The binder covered a largely helical surface of a bacterial DNA alkylation repair enzyme, where exposed aromatic and aliphatic side chains lay between charged residues, most of them basic.

Target sequence: MKTYTLDDLIIKEHLLELAEKGNKPFTESLNPGVEHVLGIRVPDLRRLAARIARTDWERFLETSDTFYMEERMLYGMVLGCIRPDEDLEVYLHRVTCFVWMINSWSVCDTFKFAGGQRFVDRHAGRLWEYLKQWMNADGEYEVRFGVVMSMSYFVDEAHLEELLACYDSIRHEGYYVKMAVAWALSVCFVKFPERTMEYLKNNSLDTFTYNKTLQKIVESCRVDKDTKTLIRSMKRPSDKQRNVME

Starting minibinder, 74 residues: GYTEEDRREERERVLKLYRKFLRIKGELEAAVANASPLAPAIRAQFRDAVMDWQHAAHLYGADFPDDVEQVEGE

Predicted starting complex, target first:
Amino acid sequence: MKTYTLDDLIIKEHLLELAEKGNKPFTESLNPGVEHVLGIRVPDLRRLAARIARTDWERFLETSDTFYMEERMLYGMVLGCIRPDEDLEVYLHRVTCFVWMINSWSVCDTFKFAGGQRFVDRHAGRLWEYLKQWMNADGEYEVRFGVVMSMSYFVDEAHLEELLACYDSIRHEGYYVKMAVAWALSVCFVKFPERTMEYLKNNSLDTFTYNKTLQKIVESCRVDKDTKTLIRSMKRPSDKQRNVME
Amino acid sequence: GYTEEDRREERERVLKLYRKFLRIKGELEAAVANASPLAPAIRAQFRDAVMDWQHAAHLYGADFPDDVEQVEGE
Repeated sequence: MKTYTLDDLIIKEHLLELAEKGNKPFTESLNPGVEHVLGIRVPDLRRLAARIARTDWERFLETSDTFYMEERMLYGMVLGCIRPDEDLEVYLHRVTCFVWMINSWSVCDTFKFAGGQRFVDRHAGRLWEYLKQWMNADGEYEVRFGVVMSMSYFVDEAHLEELLACYDSIRHEGYYVKMAVAWALSVCFVKFPERTMEYLKNNSLDTFTYNKTLQKIVESCRVDKDTKTLIRSMKRPSDKQRNVME
Repeated sequence: GYTEEDRREERERVLKLYRKFLRIKGELEAAVANASPLAPAIRAQFRDAVMDWQHAAHLYGADFPDDVEQVEGE
């Protein structure tokens, strides 16, 4: 298998056509340090992914280039549009290959599991262990993938205690990991405010991640004013600020 | 619970964060152009603004930050 075509064009031709309607400088500004950005609008990529998923998508996956950021996004989006393999491990291997190519938060965060929450619920035990594996990985976007996917599919009563423990244990220094953990904890707070408050009063988070979590809770439209006042009072001082004042 | 007023407030929050991100982007561009010693600090502020905007847009149900005109059109 040497190529894949859709309507007699190779995928790169489709992407360049979509790029003419996009905004490369804007997309580059959102993804600092990411090379080879076309600026394609996300809805246009999702429509292309849906078209690919109705064809020989296996050939697409086998022949896909990973030069442009949007090629990596498209790969992940197609995995979200197909019918998963009957053998779950085959599907998860495809997802693993995708995770290894993630080079930006945009590539990471636009992924969705095929079949959505229903698929995840059917395979919850295996997928939970799979995401915990990623949260323990070495790469910034590998860990982010585990955090964002667990936040998207597993913030429920059955998994809350393990989620909090997993997030509390992450030591990765990557900015996009820390921001994902703060985001995920704020989602936990909105859904389970009592238990997450207990966690916030006794945890092992670094100061940046902890304070960012509090900021995201205070900024939420779904948290009442009295709770926001309490959350603001819980902010930890910076060690560098204390050292300067000495 | 979640009301139509809550959805309007979330939409306004997304738009406010988008405008803040654009303002900081302009400040960063100027700082870089002038070789300002403040450019690294402004770059950090810009990165935070992008993430704050992305998180709010996601909560509102916008597919991605580049859907801002959809949010304004509602």

Helix 2 of the binder supplied most of the starting contacts, running across target W105, Y175, Y176, M179 and W183 and past target K212 and K216. Helix 1 met target F26, S29 and L30 at one end of the site and target E219 and C221 at the other, while helix 3 began beside target V42. All structures and binding changes described here were predicted by computation, and none was observed experimentally. Each mutant was built from, and compared with, the working design, meaning the best design up to that point.

## Mutant 1: D48M

According to the prediction, the D48M mutant bound far worse than the starting design. On binder helix 2, D48 had formed a salt bridge with target K212 and hydrogen-bonded to target Y175 through both backbone and side chain. The mutant could not be placed reliably on the target, but an uncharged methionine would be unable to reproduce the carboxylate's interactions, which may explain the loss.

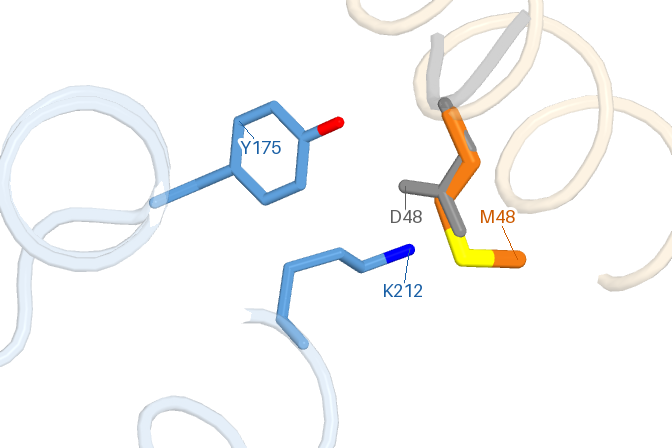
D48M laid onto the earlier design's pose, with the old side chain in gray, the new one in orange, and target Y175 and K212 in blue. In every panel, a dashed line is a polar contact in that particular model; the text goes by what most predictions agree on, which may be fewer bonds.

## Mutant 2: R47L/D52T

Predicted affinity following R47L/D52T fell sharply relative to the working design. Binder R47 had rested against target Y175 and Y176, and binder D52 had paired with target K216 despite the nearby negative charge of target E219. No dependable complex emerged. Leucine lacks the reach of arginine and threonine lacks the charge of aspartate, so either helix 2 replacement could have been responsible.

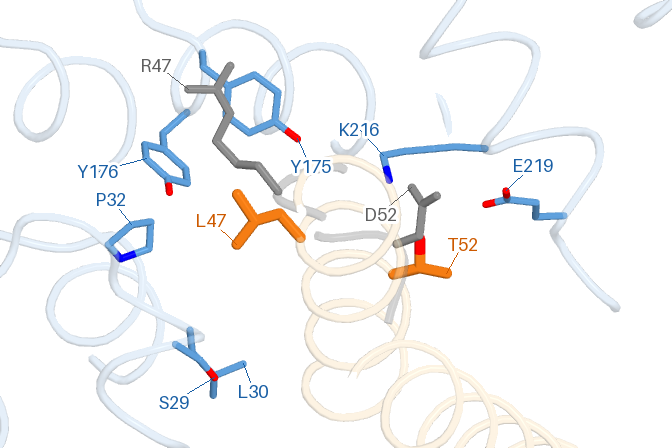
R47L and D52T, shown with target residues including Y175, Y176, K216 and E219.

## Mutant 3: Y2R/D48H

The Y2R/D48H mutant was modelled as binding much less strongly than the working design. Binder Y2, in the N-terminal loop, had only grazed target R222, whereas binder D48 had engaged target Y175 and K212. The mutant's binding mode was uncertain. A mostly neutral histidine would forfeit the salt bridge, as methionine would, although a contribution from the new arginine could not be excluded.

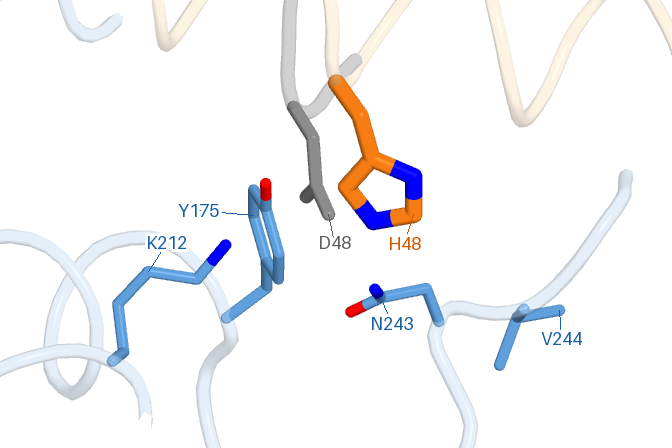
D48H, shown with target Y175, K212, N243 and V244.

## Mutant 4: D63K

If D63K were made, binding would probably be severely compromised, the model indicated. Binder D63, at the end of helix 2, had lain against target V42 and formed a salt bridge with target R46. The calculation gave no trustworthy arrangement for the mutant, but reversing the charge beside an arginine plausibly turned attraction into repulsion.

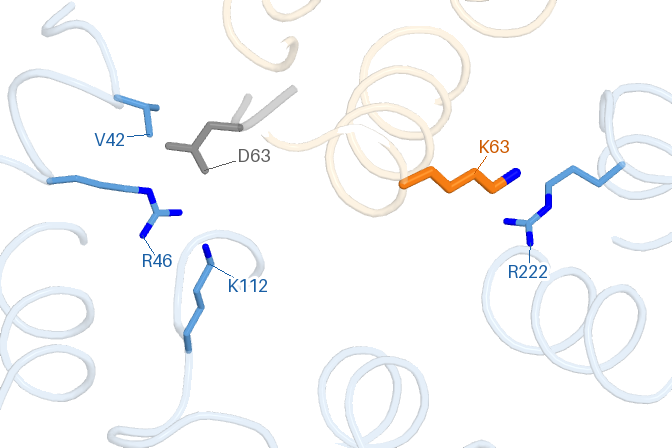
D63K laid onto the earlier design's pose, with target V42, R46, K112 and R222.

## Mutant 5: M51F/H55E

M51F/H55E amounted to a large predicted setback. In the middle of helix 2, binder M51 had nestled among target W105, Y175, Y176 and M179, while binder H55 had contacted target W183 and hydrogen-bonded to target K216. A rigid phenyl ring may have fitted poorly where flexible methionine had sat, and glutamate may have sacrificed the packing against tryptophan. With both changed together and no reliable structure, these possibilities remained unresolved.

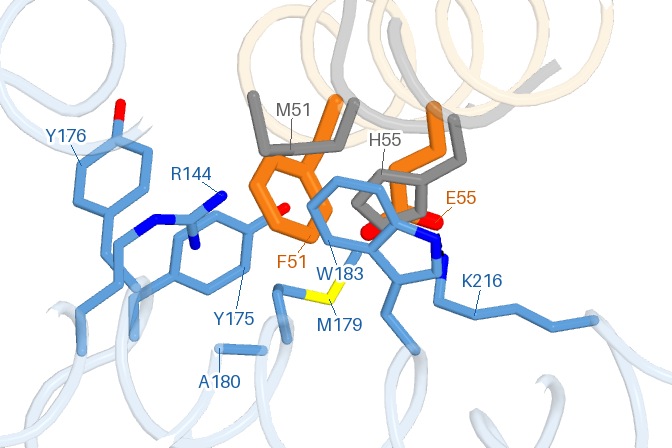
M51F and H55E, shown with target residues including Y175, Y176, M179, W183 and K216.

## Mutant 6: E10Q

In the prediction, the E10Q mutant bound about as well as the working design. Glutamine kept this helix 1 position against target C221, suggesting that the contact did not need a charge. The binder shifted, and among other changes its D63 traded a salt bridge with target R46 for one with target R222, while its E69 paired with target R47. The replacement was not carried forward.

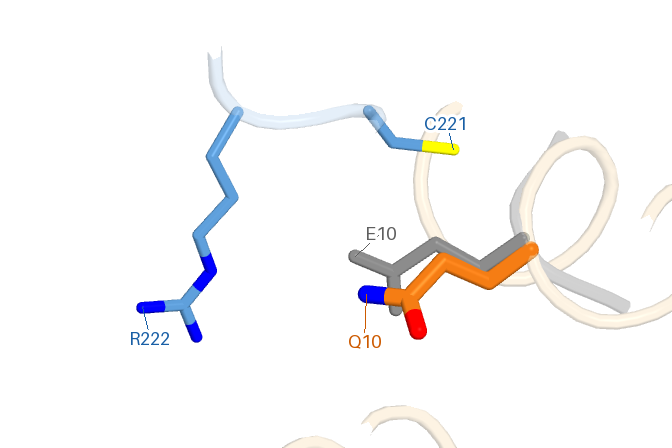
E10Q, shown with target C221 and R222.

## Mutant 7: E9V

Computed affinity following E9V was essentially maintained. Binder E9, on helix 1, had made only glancing contact with target C221, and valine did the same. Neither side chain appeared to contribute much at this edge of the site, and the working design was left unchanged.

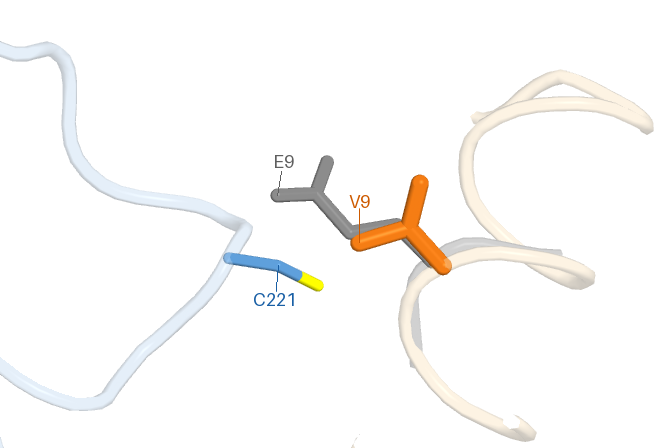
E9V, shown with target C221.

## Mutant 8: R47W/D66Q

The R47W/D66Q mutant was predicted to bind far less strongly than the working design. Binder R47 had lain along target Y175 and Y176, and binder D66, on helix 3, had accepted a hydrogen bond from the backbone of target V42. The mutant's position on the target was poorly defined. A bulky indole may have been hard to accommodate beside the tyrosines, or the longer glutamine may have disturbed the backbone contact.

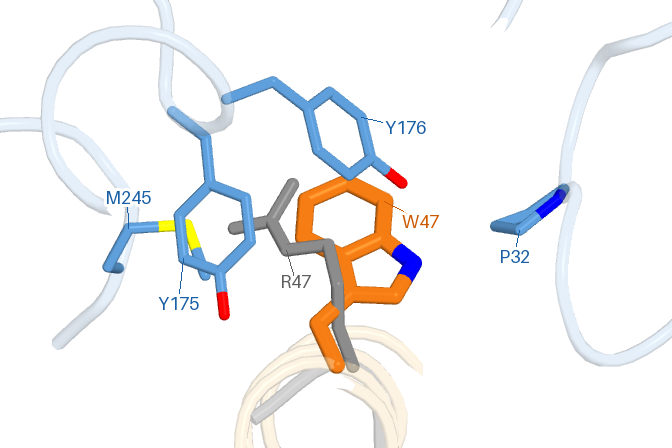
R47W, shown with target P32, Y175, Y176 and M245.

## Mutant 9: K25T/R47L

Were K25T/R47L made, binding would be expected to suffer greatly. Binder K25, on helix 1, had touched target S29, and the short threonine might not span that gap. No credible placement was obtained to check this. Every mutant that removed binder R47 from the target tyrosines had now fared badly, which suggested a role for the arginine, although it was never replaced alone.

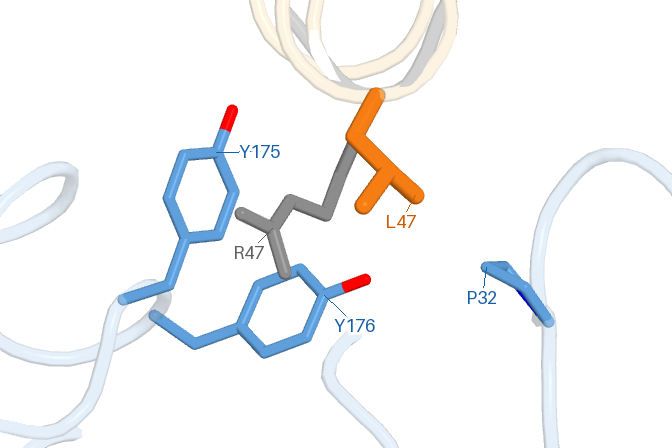
R47L laid onto the earlier design's pose, with target P32, Y175 and Y176.

## Mutant 10: D52R/F64S

The computed result for D52R/F64S was a major setback. Binder D52 had formed a salt bridge with target K216, and binder F64, in the loop after helix 2, had leaned on target W105. Arginine would bring a positive charge to the lysine, and serine would remove an aromatic contact. Either could account for the outcome, and the modelled complex was too uncertain to distinguish them.

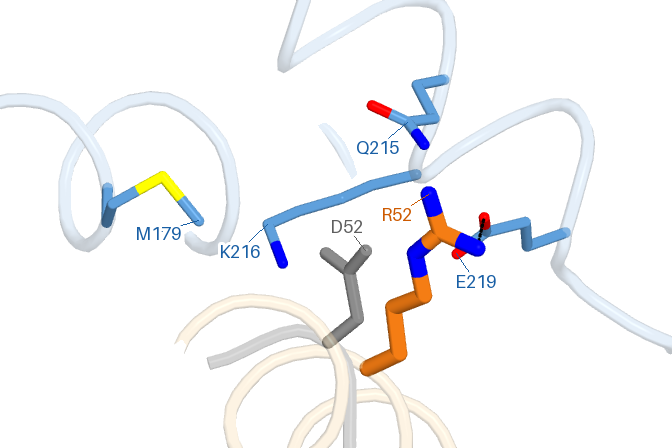
D52R, shown with target M179, Q215, K216 and E219.

## Mutant 11: D48W/D67F

According to the model, the D48W/D67F mutant bound much worse than the working design. Binder D67, on helix 3, had merely brushed target R41 and P43, whereas binder D48 had been bonded to target Y175 and K212. No reliable geometry resulted, and D67F may have contributed. Still, the results with methionine, histidine and tryptophan were all consistent with a need for a small, acidic side chain at binder position 48.

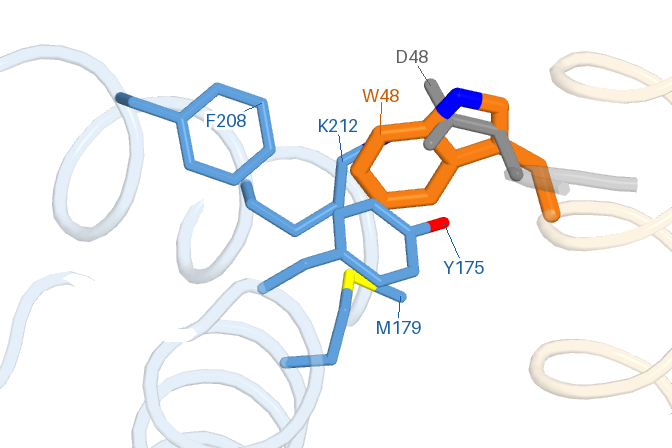
D48W, shown with target Y175, M179, F208 and K212.

## Mutant 12: E9F/Q54H

Predicted affinity following E9F/Q54H increased greatly over that of the working design. Binder F9 settled against target C221, which the glutamate had scarcely reached. On helix 2, binder H54 preserved the glutamine's contacts with target W105 and W183 and its hydrogen bond to target D109, and also packed against that aspartate. A flat ring capable of hydrogen bonding may suit this mixed aromatic and acidic patch.

The binder also moved, gaining salt bridges from its D6 and D63 to target R222 and from its E69 to target R47, while losing some packing, including that of its W53 against target F26. The gain could not be assigned to either replacement alone. Both were carried forward in the new working design.

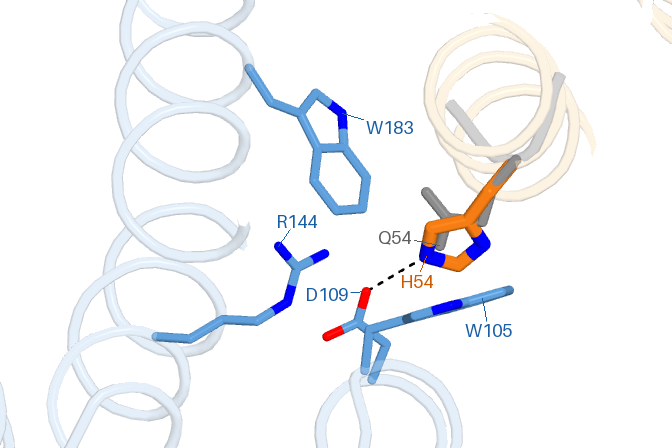
Q54H, shown with target W105, D109, R144 and W183.

## Mutant 13: D6S/V50N

The D6S/V50N mutant was computed to bind far less strongly than the new working design. Binder D6, on helix 1, had formed a salt bridge with target R222, whereas serine made no persistent contact. On helix 2, binder N50 stayed against target L30, as valine had, and added a hydrogen bond to its backbone. The binder was displaced, and its R13 and H54 lost packing with target E219 and W183, respectively. The missing charge pair or the cost of burying a polar amide may have outweighed the new bond, and neither replacement was kept.

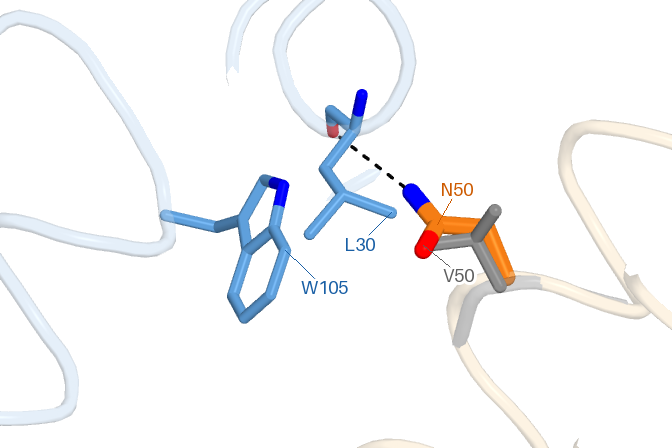
V50N, shown with target L30 and W105.

## Mutant 14: Y2E

If Y2E were made, binding would be expected to remain about the same. In the working design, binder Y2 lay against target R222, and glutamate exchanged this packing for a salt bridge. Elsewhere, binder D63 switched from target R222 to target R46, and binder E69 lost its pairing with target R47. The gains and losses apparently balanced, and tyrosine was retained.

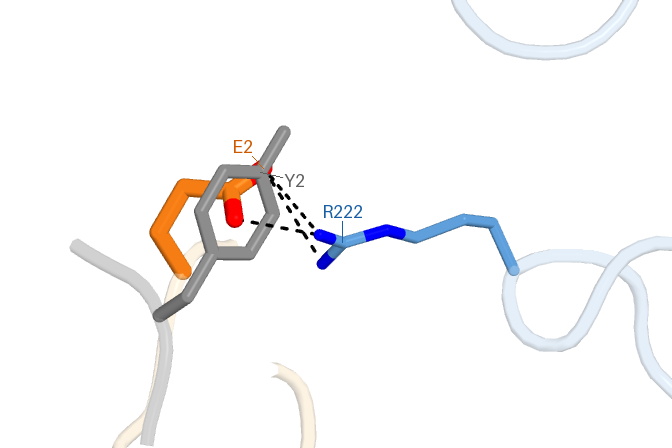
Y2E, shown with target R222.

## Mutant 15: F9E/L59N

F9E/L59N represented a predicted improvement. Restoring glutamate at binder position 9 replaced packing against target C221 with a salt bridge to target R222, which no longer paired with binder D63. On helix 2, binder L59 had lacked a stable partner in the working design, whereas asparagine hydrogen-bonded to target W183, presumably at the indole NH. Either polar contact could have helped. This mutant became the working design, showing that F9 was dispensable when H54 and N59 were present.

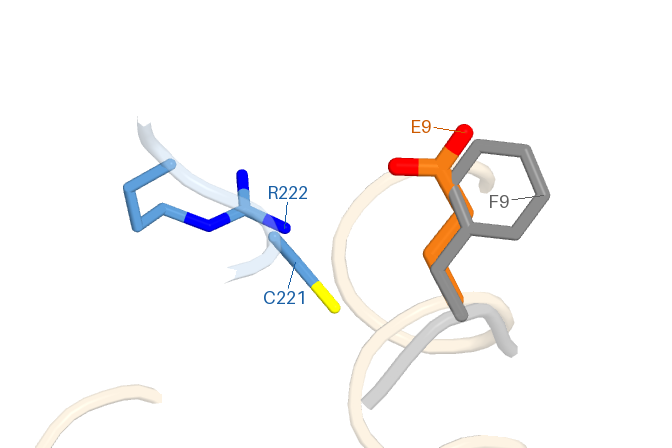
F9E, shown with target C221 and R222.

## Mutant 16: Y2L/E69D

By the prediction, the Y2L/E69D mutant bound much like the working design. Binder L2 rested on target R222 as tyrosine had. On helix 3, binder E69 had contacted target P43 and formed a salt bridge with target R47, but the shorter aspartate hardly reached either. That peripheral bridge may have been worth little, unless leucine compensated for it. Neither replacement was adopted.

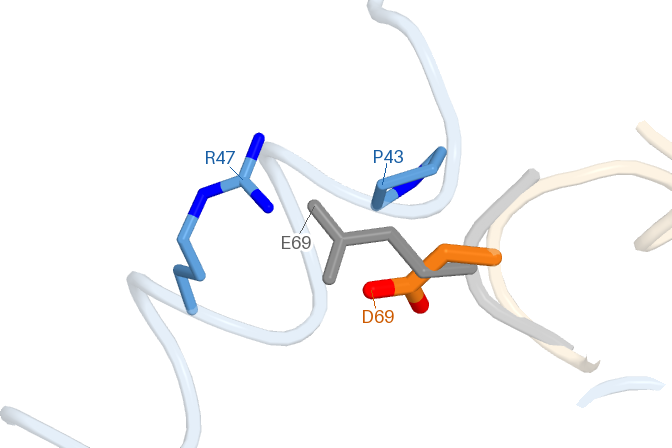
E69D, shown with target P43 and R47.

## Mutant 17: E74M

Modelled affinity following E74M increased relative to the working design. Neither glutamate nor methionine at the binder's C terminus maintained contact with the target, so the contacts did not explain the result. The replacement was kept.

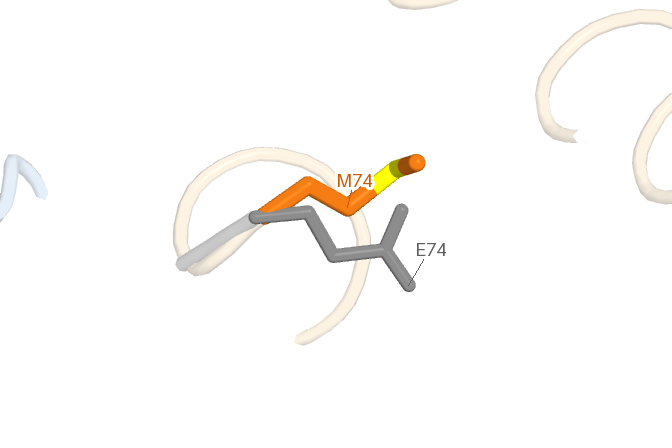
E74M, with no target residue close enough to be drawn.

## The resulting design

The best design overall was mutant 17, which differed from the start by Q54H/L59N/E74M. It was predicted to bind far better than the starting design, and its interface was modelled with confidence.

Final sequence: GYTEEDRREERERVLKLYRKFLRIKGELEAAVANASPLAPAIRAQFRDAVMDWHHAAHNYGADFPDDVEQVEGM

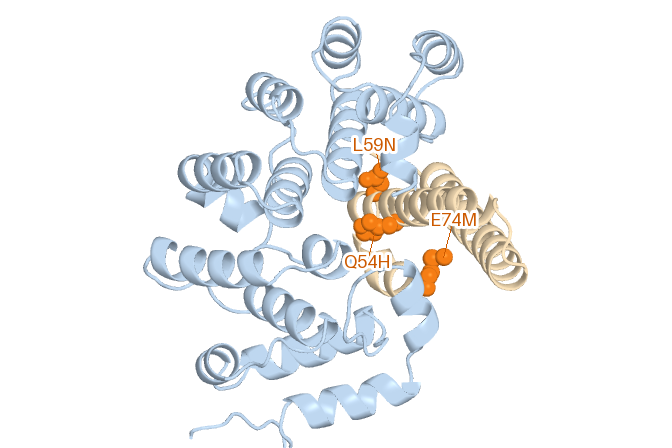
The whole final complex, with the target in pale blue, the binder in pale orange, and the side chains changed by Q54H/L59N/E74M as orange spheres.

## What the predictions favored

The predictions favored an interface carried by binder helix 2. Its nonpolar contacts came from a flexible M51 amid target W105, Y175, Y176 and M179, and a compact V50 against target L30. Around these, the long side chain of binder R47 lay on target Y175, and the short acids D48 and D52 paired with target K212 and K216. Farther along, the best designs used side chains capable of hydrogen bonding: binder H54 toward target D109, H55 toward target K216 and N59 toward target W183. Of these positions only 48 was tested alone, so the other preferences were inferred from paired replacements.

At the rim, the favored designs presented acidic side chains to the target's arginines, such as binder D6 to target R222, while binder positions 2, 9, 10 and 69 tolerated the alternatives tried. The predictions argued most directly against removing the acid at binder position 48 or placing a positive charge at 63. More tentatively, they disfavored losing the acid at 6 or 52, replacing the arginine at 47, and introducing a polar side chain at 50, a rigid aromatic ring at 51 or an acid at 55.